Biochemist: The site on this Chloroflexota peptidyl-prolyl cis-trans isomerase is mostly loops, mixing exposed backbone, aromatic rings and charges of both signs. How does an antibody Fv satisfy them all?

Target: MDETSTPAPTGTVEGEDPITRSYEAAPEMSIDVARSYEAVIHLDAGDVRVELLPDEAPGYVNNFVFLAQNDFFDGLTFHRVVPGFVAQGGDPTGSGFGGPGYGLEEESNRLTFEPGVLSMAKSAAGVSGSQFFVTLGPAPHLNGDFTVFGRVTEGLELLEALGARNPETAEESGVVIQDIEIIEGGQS

Starting Fv, numbered sequentially along each chain: VH: QVQLRESGPGLVKPSQTLSLTCTVSGDSVTSVRYRWNWIRQRPGRGLEWIGYIHGNVIKNYNPSLRSRIAISLETAKNQLSLRLSSVSAADTAIYYCARVRLYYRGGRSHFSVDFWGQGTLVTVSS VL: DIQMTQSPSSLSASVGDRVTITCRASHNISSSLNWYQQKPGKAPKLLIYAADNLQSGVPSRFSGSGSRTDFTLTISSLQPEDFAAYYCQQLNPRGSTFGQGTRLEIK

Structural biologist: We can compare mutants with the parent sequence, meaning the best design so far. Every structure and binding effect here is computed, not measured.

Biochemist: What are heavy leucine 102 to glycine, tyrosine 104 to phenylalanine, glycine 107 to arginine and arginine 108 to glutamate likely to do to binding?

Structural biologist: Likely diminish it greatly. No reliable pose emerges. Glycine gives up the side chain lying against target Gly96 and Phe97, and glutamate may repel target Asp145, the arginine's salt-bridge partner, but no swap is isolated.

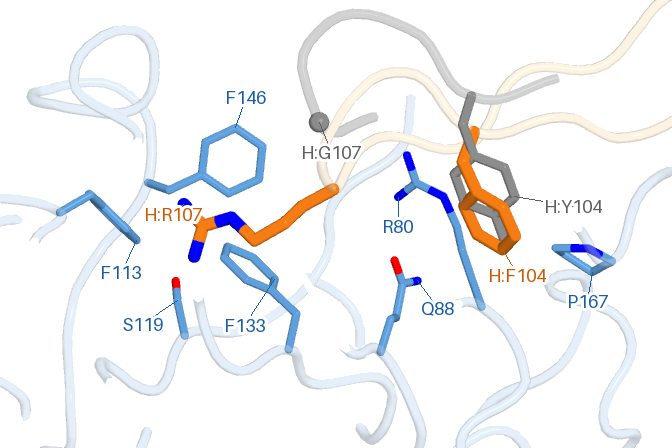
Heavy Phe104 and Arg107 overlaid on the parent's pose near target Arg80 and Phe146, with old side chains gray, new ones orange and target residues blue. In every panel, a dashed line is a polar contact in that particular model; the discussion ignores those that don't recur across predictions.

Biochemist: Would you expect heavy valine 32 to isoleucine, arginine 35 to lysine, arginine 101 to lysine and tyrosine 104 to phenylalanine to loosen the hold?

Structural biologist: No, the predicted hold tightens, and all four carry forward. In CDR-H3, Lys101 gains a salt bridge to target Glu168, while Phe104 still rests against target Arg80 and Pro167. Backbone hydrogen bonds from heavy 32 and 104 drop out, so the gain is hard to assign.

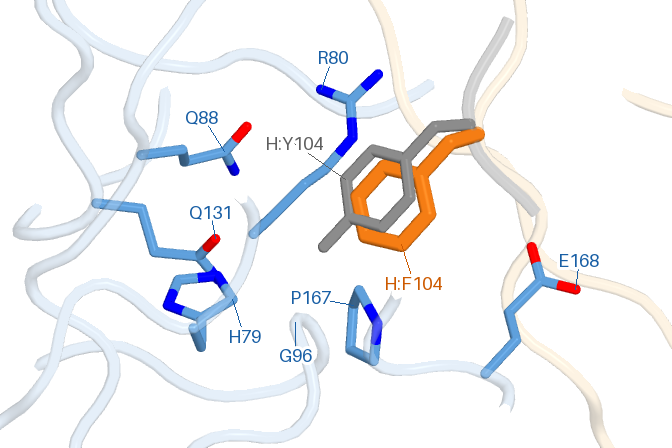
Heavy tyrosine 104 to phenylalanine, beside target Arg80, Pro167 and Glu168.

Biochemist: If the parent sequence acquires just heavy phenylalanine 104 to tyrosine, which way does binding move?

Structural biologist: Sharply downward, most likely. The fit against target Arg80 and Pro167 gives way to an uncertain pose. The added hydroxyl may be costly to bury, although the starting design accommodates it.

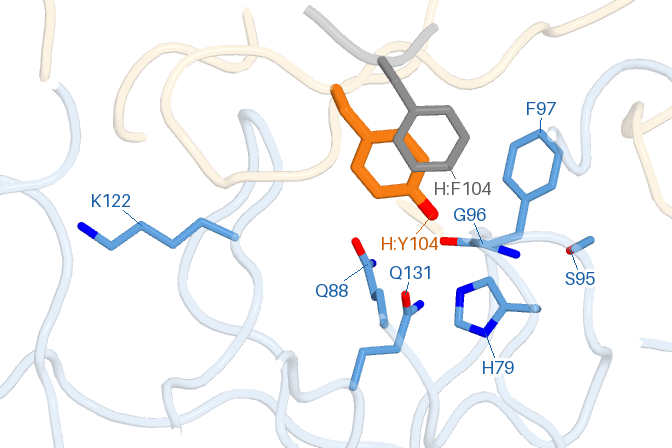
Heavy phenylalanine 104 to tyrosine, overlaid on the parent's pose near target His79 and Gln88.

Biochemist: What's that swap likely to do alongside heavy arginine 108 to phenylalanine?

Structural biologist: Likely diminish binding. Tyr104 keeps target Arg80 but loses Pro167. Phe108 lies against target Lys122, Ser123 and Phe146, removing a close pairing of positive charges but also the Asp145 salt bridge.

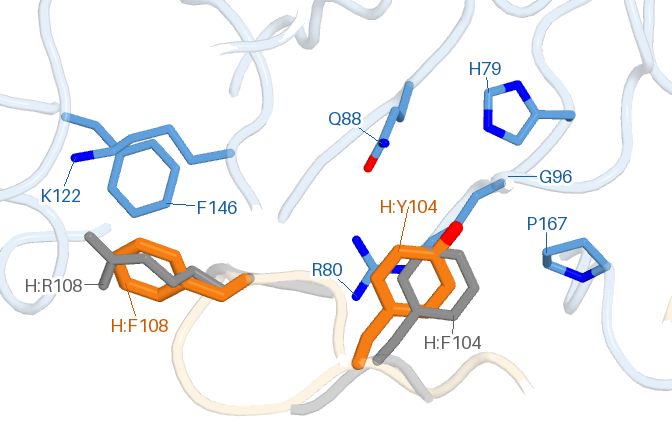
Heavy Tyr104 and Phe108 as swapped in, with target Arg80, Lys122 and Phe146.

Biochemist: Would you expect heavy arginine 108 to valine alone to loosen the hold?

Structural biologist: Yes, it is predicted to loosen greatly, with no dependable pose. Valine is short and uncharged, so I infer that arginine's reach to target Asp145 and Phe146 outweighs any repulsion from Lys122.

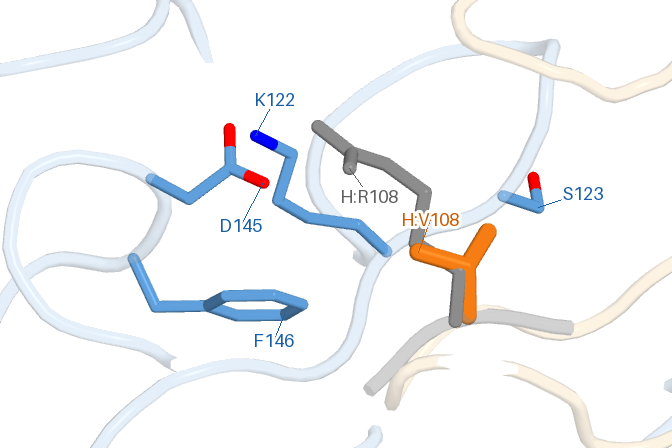
Heavy arginine 108 to valine, beside target Lys122, Asp145 and Phe146.

Biochemist: If the parent sequence acquires heavy tyrosine 34 to phenylalanine and leucine 102 to isoleucine, where does binding go?

Structural biologist: Upward, most likely, and both stay. Heavy 34 still only grazes target Phe97, and Ile102 covers target Gly96 and Phe97 as leucine does. These unchanged contacts don't explain the gain.

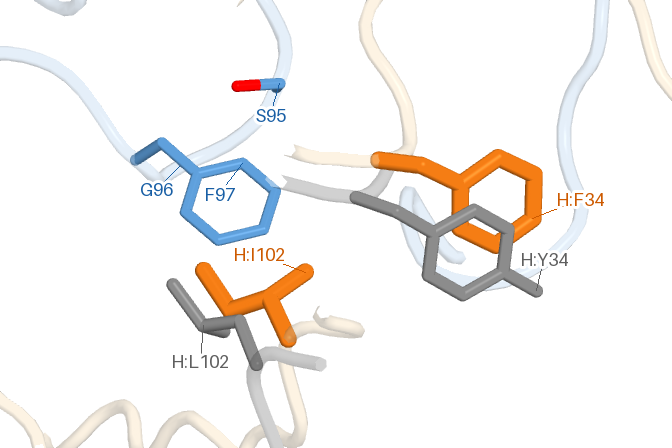
The swaps to heavy Phe34 and Ile102, near target Gly96 and Phe97.

Biochemist: What are heavy arginine 33 to leucine, tyrosine 103 to lysine and phenylalanine 104 to asparagine, plus light leucine 91 to methionine, likely to do?

Structural biologist: Likely diminish binding severely, leaving the pose unresolved. Leucine cannot replace Arg33's salt bridge to target Glu171, and asparagine lacks the ring that contacts target Arg80, Gly96, Pro167 and Glu168. Either loss could matter; the other positions are peripheral.

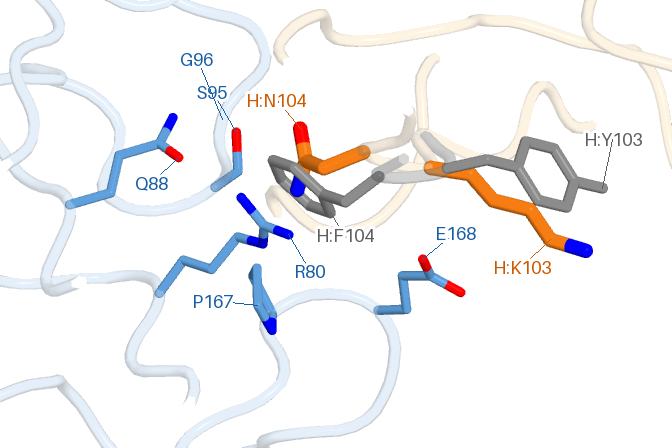
Heavy Lys103 and Asn104 overlaid on the parent's pose near target Arg80, Pro167 and Glu168.

Biochemist: Would you expect heavy isoleucine 58 to leucine, glycine 107 to glutamate and arginine 108 to tyrosine, plus light serine 32 to arginine, to loosen the hold?

Structural biologist: Yes, substantially, by prediction. No convincing pose remains. Heavy Gly107 hydrogen-bonds to target Lys122 backbone to backbone, an approach a side chain might hinder. Tyrosine also forfeits the charge pairing with target Asp145.

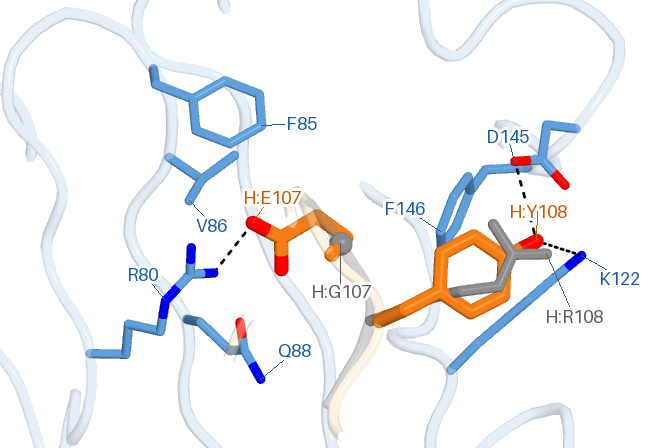
The swaps to heavy Glu107 and Tyr108, near target Lys122, Asp145 and Phe146.

Biochemist: With heavy serine 109 to alanine and light leucine 91 to histidine, which way does binding move?

Structural biologist: Far downward, most likely, with no settled pose. Heavy Ser109 bonds to target Lys122 through its backbone, which alanine retains, and light Leu91 only brushes target Ala124. The contacts leave this unexplained.

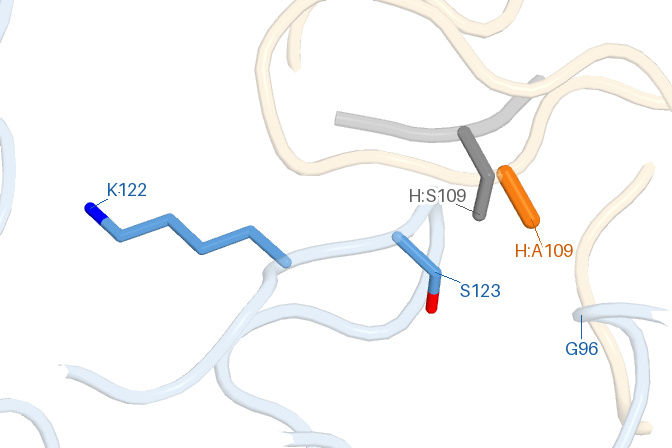
Heavy serine 109 to alanine, overlaid on the parent's pose near target Lys122 and Ser123.

Biochemist: What are heavy phenylalanine 34 to tyrosine and phenylalanine 104 to tyrosine likely to do?

Structural biologist: Likely diminish binding greatly. The pose becomes uncertain. Heavy Phe34 scarcely meets the target, whereas Phe104 sits closely against it, so I suspect the hydroxyl at 104, given its earlier effect alone.

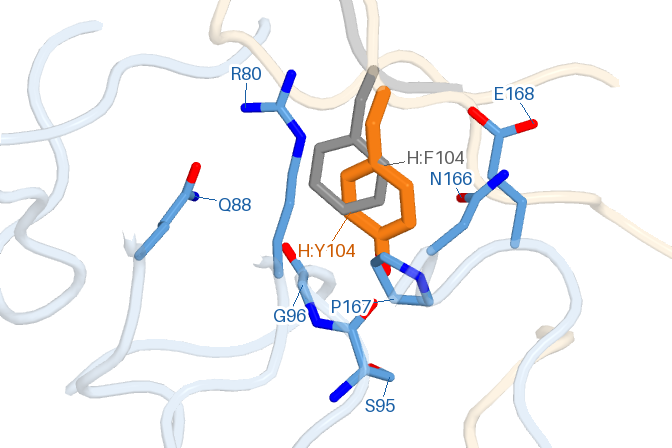
Heavy phenylalanine 104 to tyrosine, overlaid on the parent's pose near target Arg80 and Pro167.

Biochemist: Would you expect heavy lysine 35 to serine to loosen the hold?

Structural biologist: No, the modelled hold tightens, and serine joins the parent sequence. This CDR-H1 position still touches target Phe97. Heavy His54 gains a hydrogen bond to target Ser95, and heavy Ile58 settles against target Thr93, though some packing elsewhere is lost. Removing a long, charged side chain may let the loops seat better.

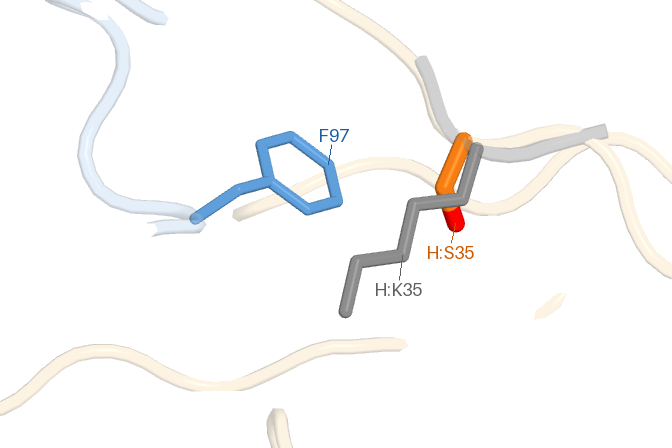
Heavy lysine 35 to serine, beside target Phe97.

Biochemist: If it now acquires heavy isoleucine 32 to valine and phenylalanine 104 to tyrosine, where does binding go?

Structural biologist: Downward, most likely. Val32 preserves the contacts with target Ser95. Tyr104 keeps target Arg80 and Pro167 but loses Gly96 and Glu168, including the backbone hydrogen bond, which suggests the hydroxyl displaces the ring.

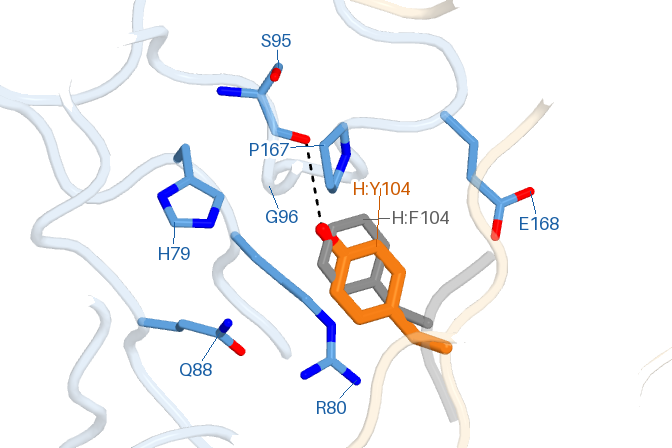
Heavy phenylalanine 104 to tyrosine, with target Arg80, Gly96, Pro167 and Glu168.

Biochemist: What are heavy serine 31 to arginine and serine 109 to arginine likely to do?

Structural biologist: Likely diminish binding sharply, with no trustworthy pose. Ser31 has no stable target contact, while a bulky cation at 109 might disturb the backbone pairing with target Lys122.

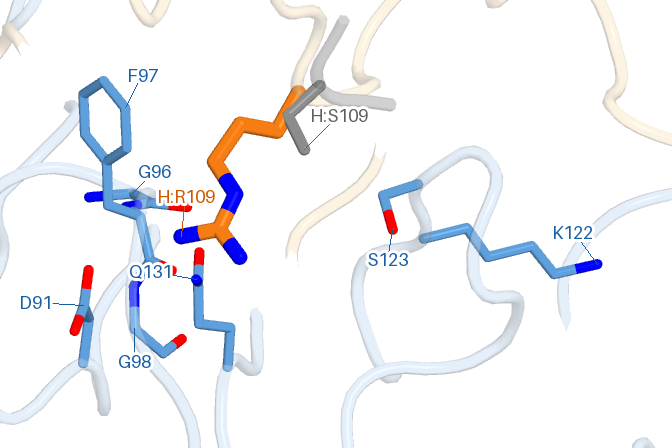
Heavy serine 109 to arginine, overlaid on the parent's pose near target Phe97 and Lys122.

Biochemist: Would you expect heavy isoleucine 58 to alanine, isoleucine 102 to glutamine and serine 109 to threonine, plus light serine 32 to alanine, to loosen the hold?

Structural biologist: Yes, the predicted loosening is large. Heavy Thr109 and light Ala32 keep their contacts. Gln102 gains a hydrogen bond to target Ser95's backbone but loses Gly96. Ala58 largely withdraws from target Thr93, and heavy Ile32 leaves Ser95. New contacts elsewhere apparently cannot repay the lost packing.

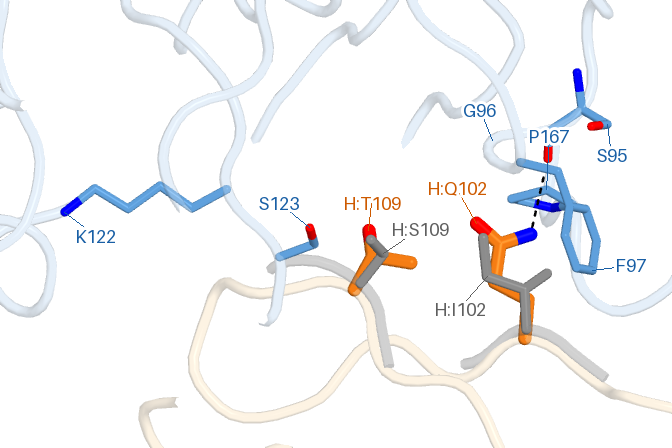
The swaps to heavy Gln102 and Thr109, near target Ser95, Phe97 and Lys122.

Biochemist: Which design comes out best?

Structural biologist: The parent sequence carrying heavy Ile32, Phe34, Ser35, Lys101, Ile102 and Phe104. Its modelled interface is confident, and it is predicted to bind far better than the start.

Final design: VH: QVQLRESGPGLVKPSQTLSLTCTVSGDSVTSIRFSWNWIRQRPGRGLEWIGYIHGNVIKNYNPSLRSRIAISLETAKNQLSLRLSSVSAADTAIYYCARVKIYFRGGRSHFSVDFWGQGTLVTVSS VL: DIQMTQSPSSLSASVGDRVTITCRASHNISSSLNWYQQKPGKAPKLLIYAADNLQSGVPSRFSGSGSRTDFTLTISSLQPEDFAAYYCQQLNPRGSTFGQGTRLEIK

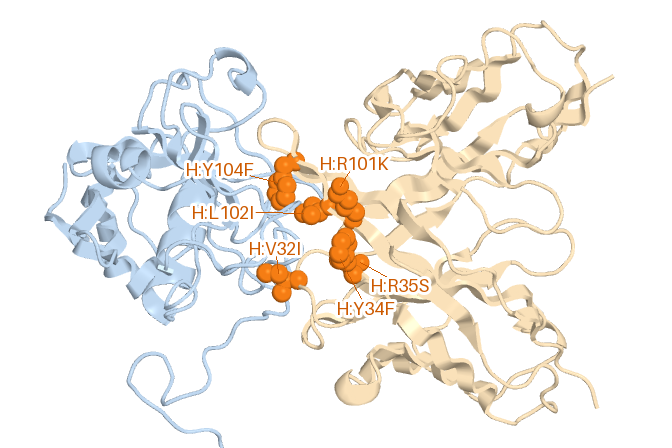
The final complex, target pale blue and binder pale orange, with side chains that differ from the start as orange spheres.

Biochemist: So what does this target want?

Structural biologist: The predictions favor phenylalanine at heavy 104 against target Arg80 and Pro167, arginine at heavy 108 reaching target Asp145, and serine over lysine at heavy 35 beside target Phe97. Single swaps support those three.

Less directly, they favor hydrophobic heavy Ile32, Ile58 and Ile102 along the target's Thr93 to Phe97 loop, cationic heavy Arg33 and Arg105 facing target Glu171 and Glu168, and small heavy Gly107 and Ser109 pairing with target Lys122's backbone. Light Ser32, Asn92 and Arg94 cover target Ala124 and Ala125.

They argue against a hydroxyl on the ring at heavy 104, losing the long cation at heavy 108 and, more tentatively, adding bulk at heavy 107 or 109.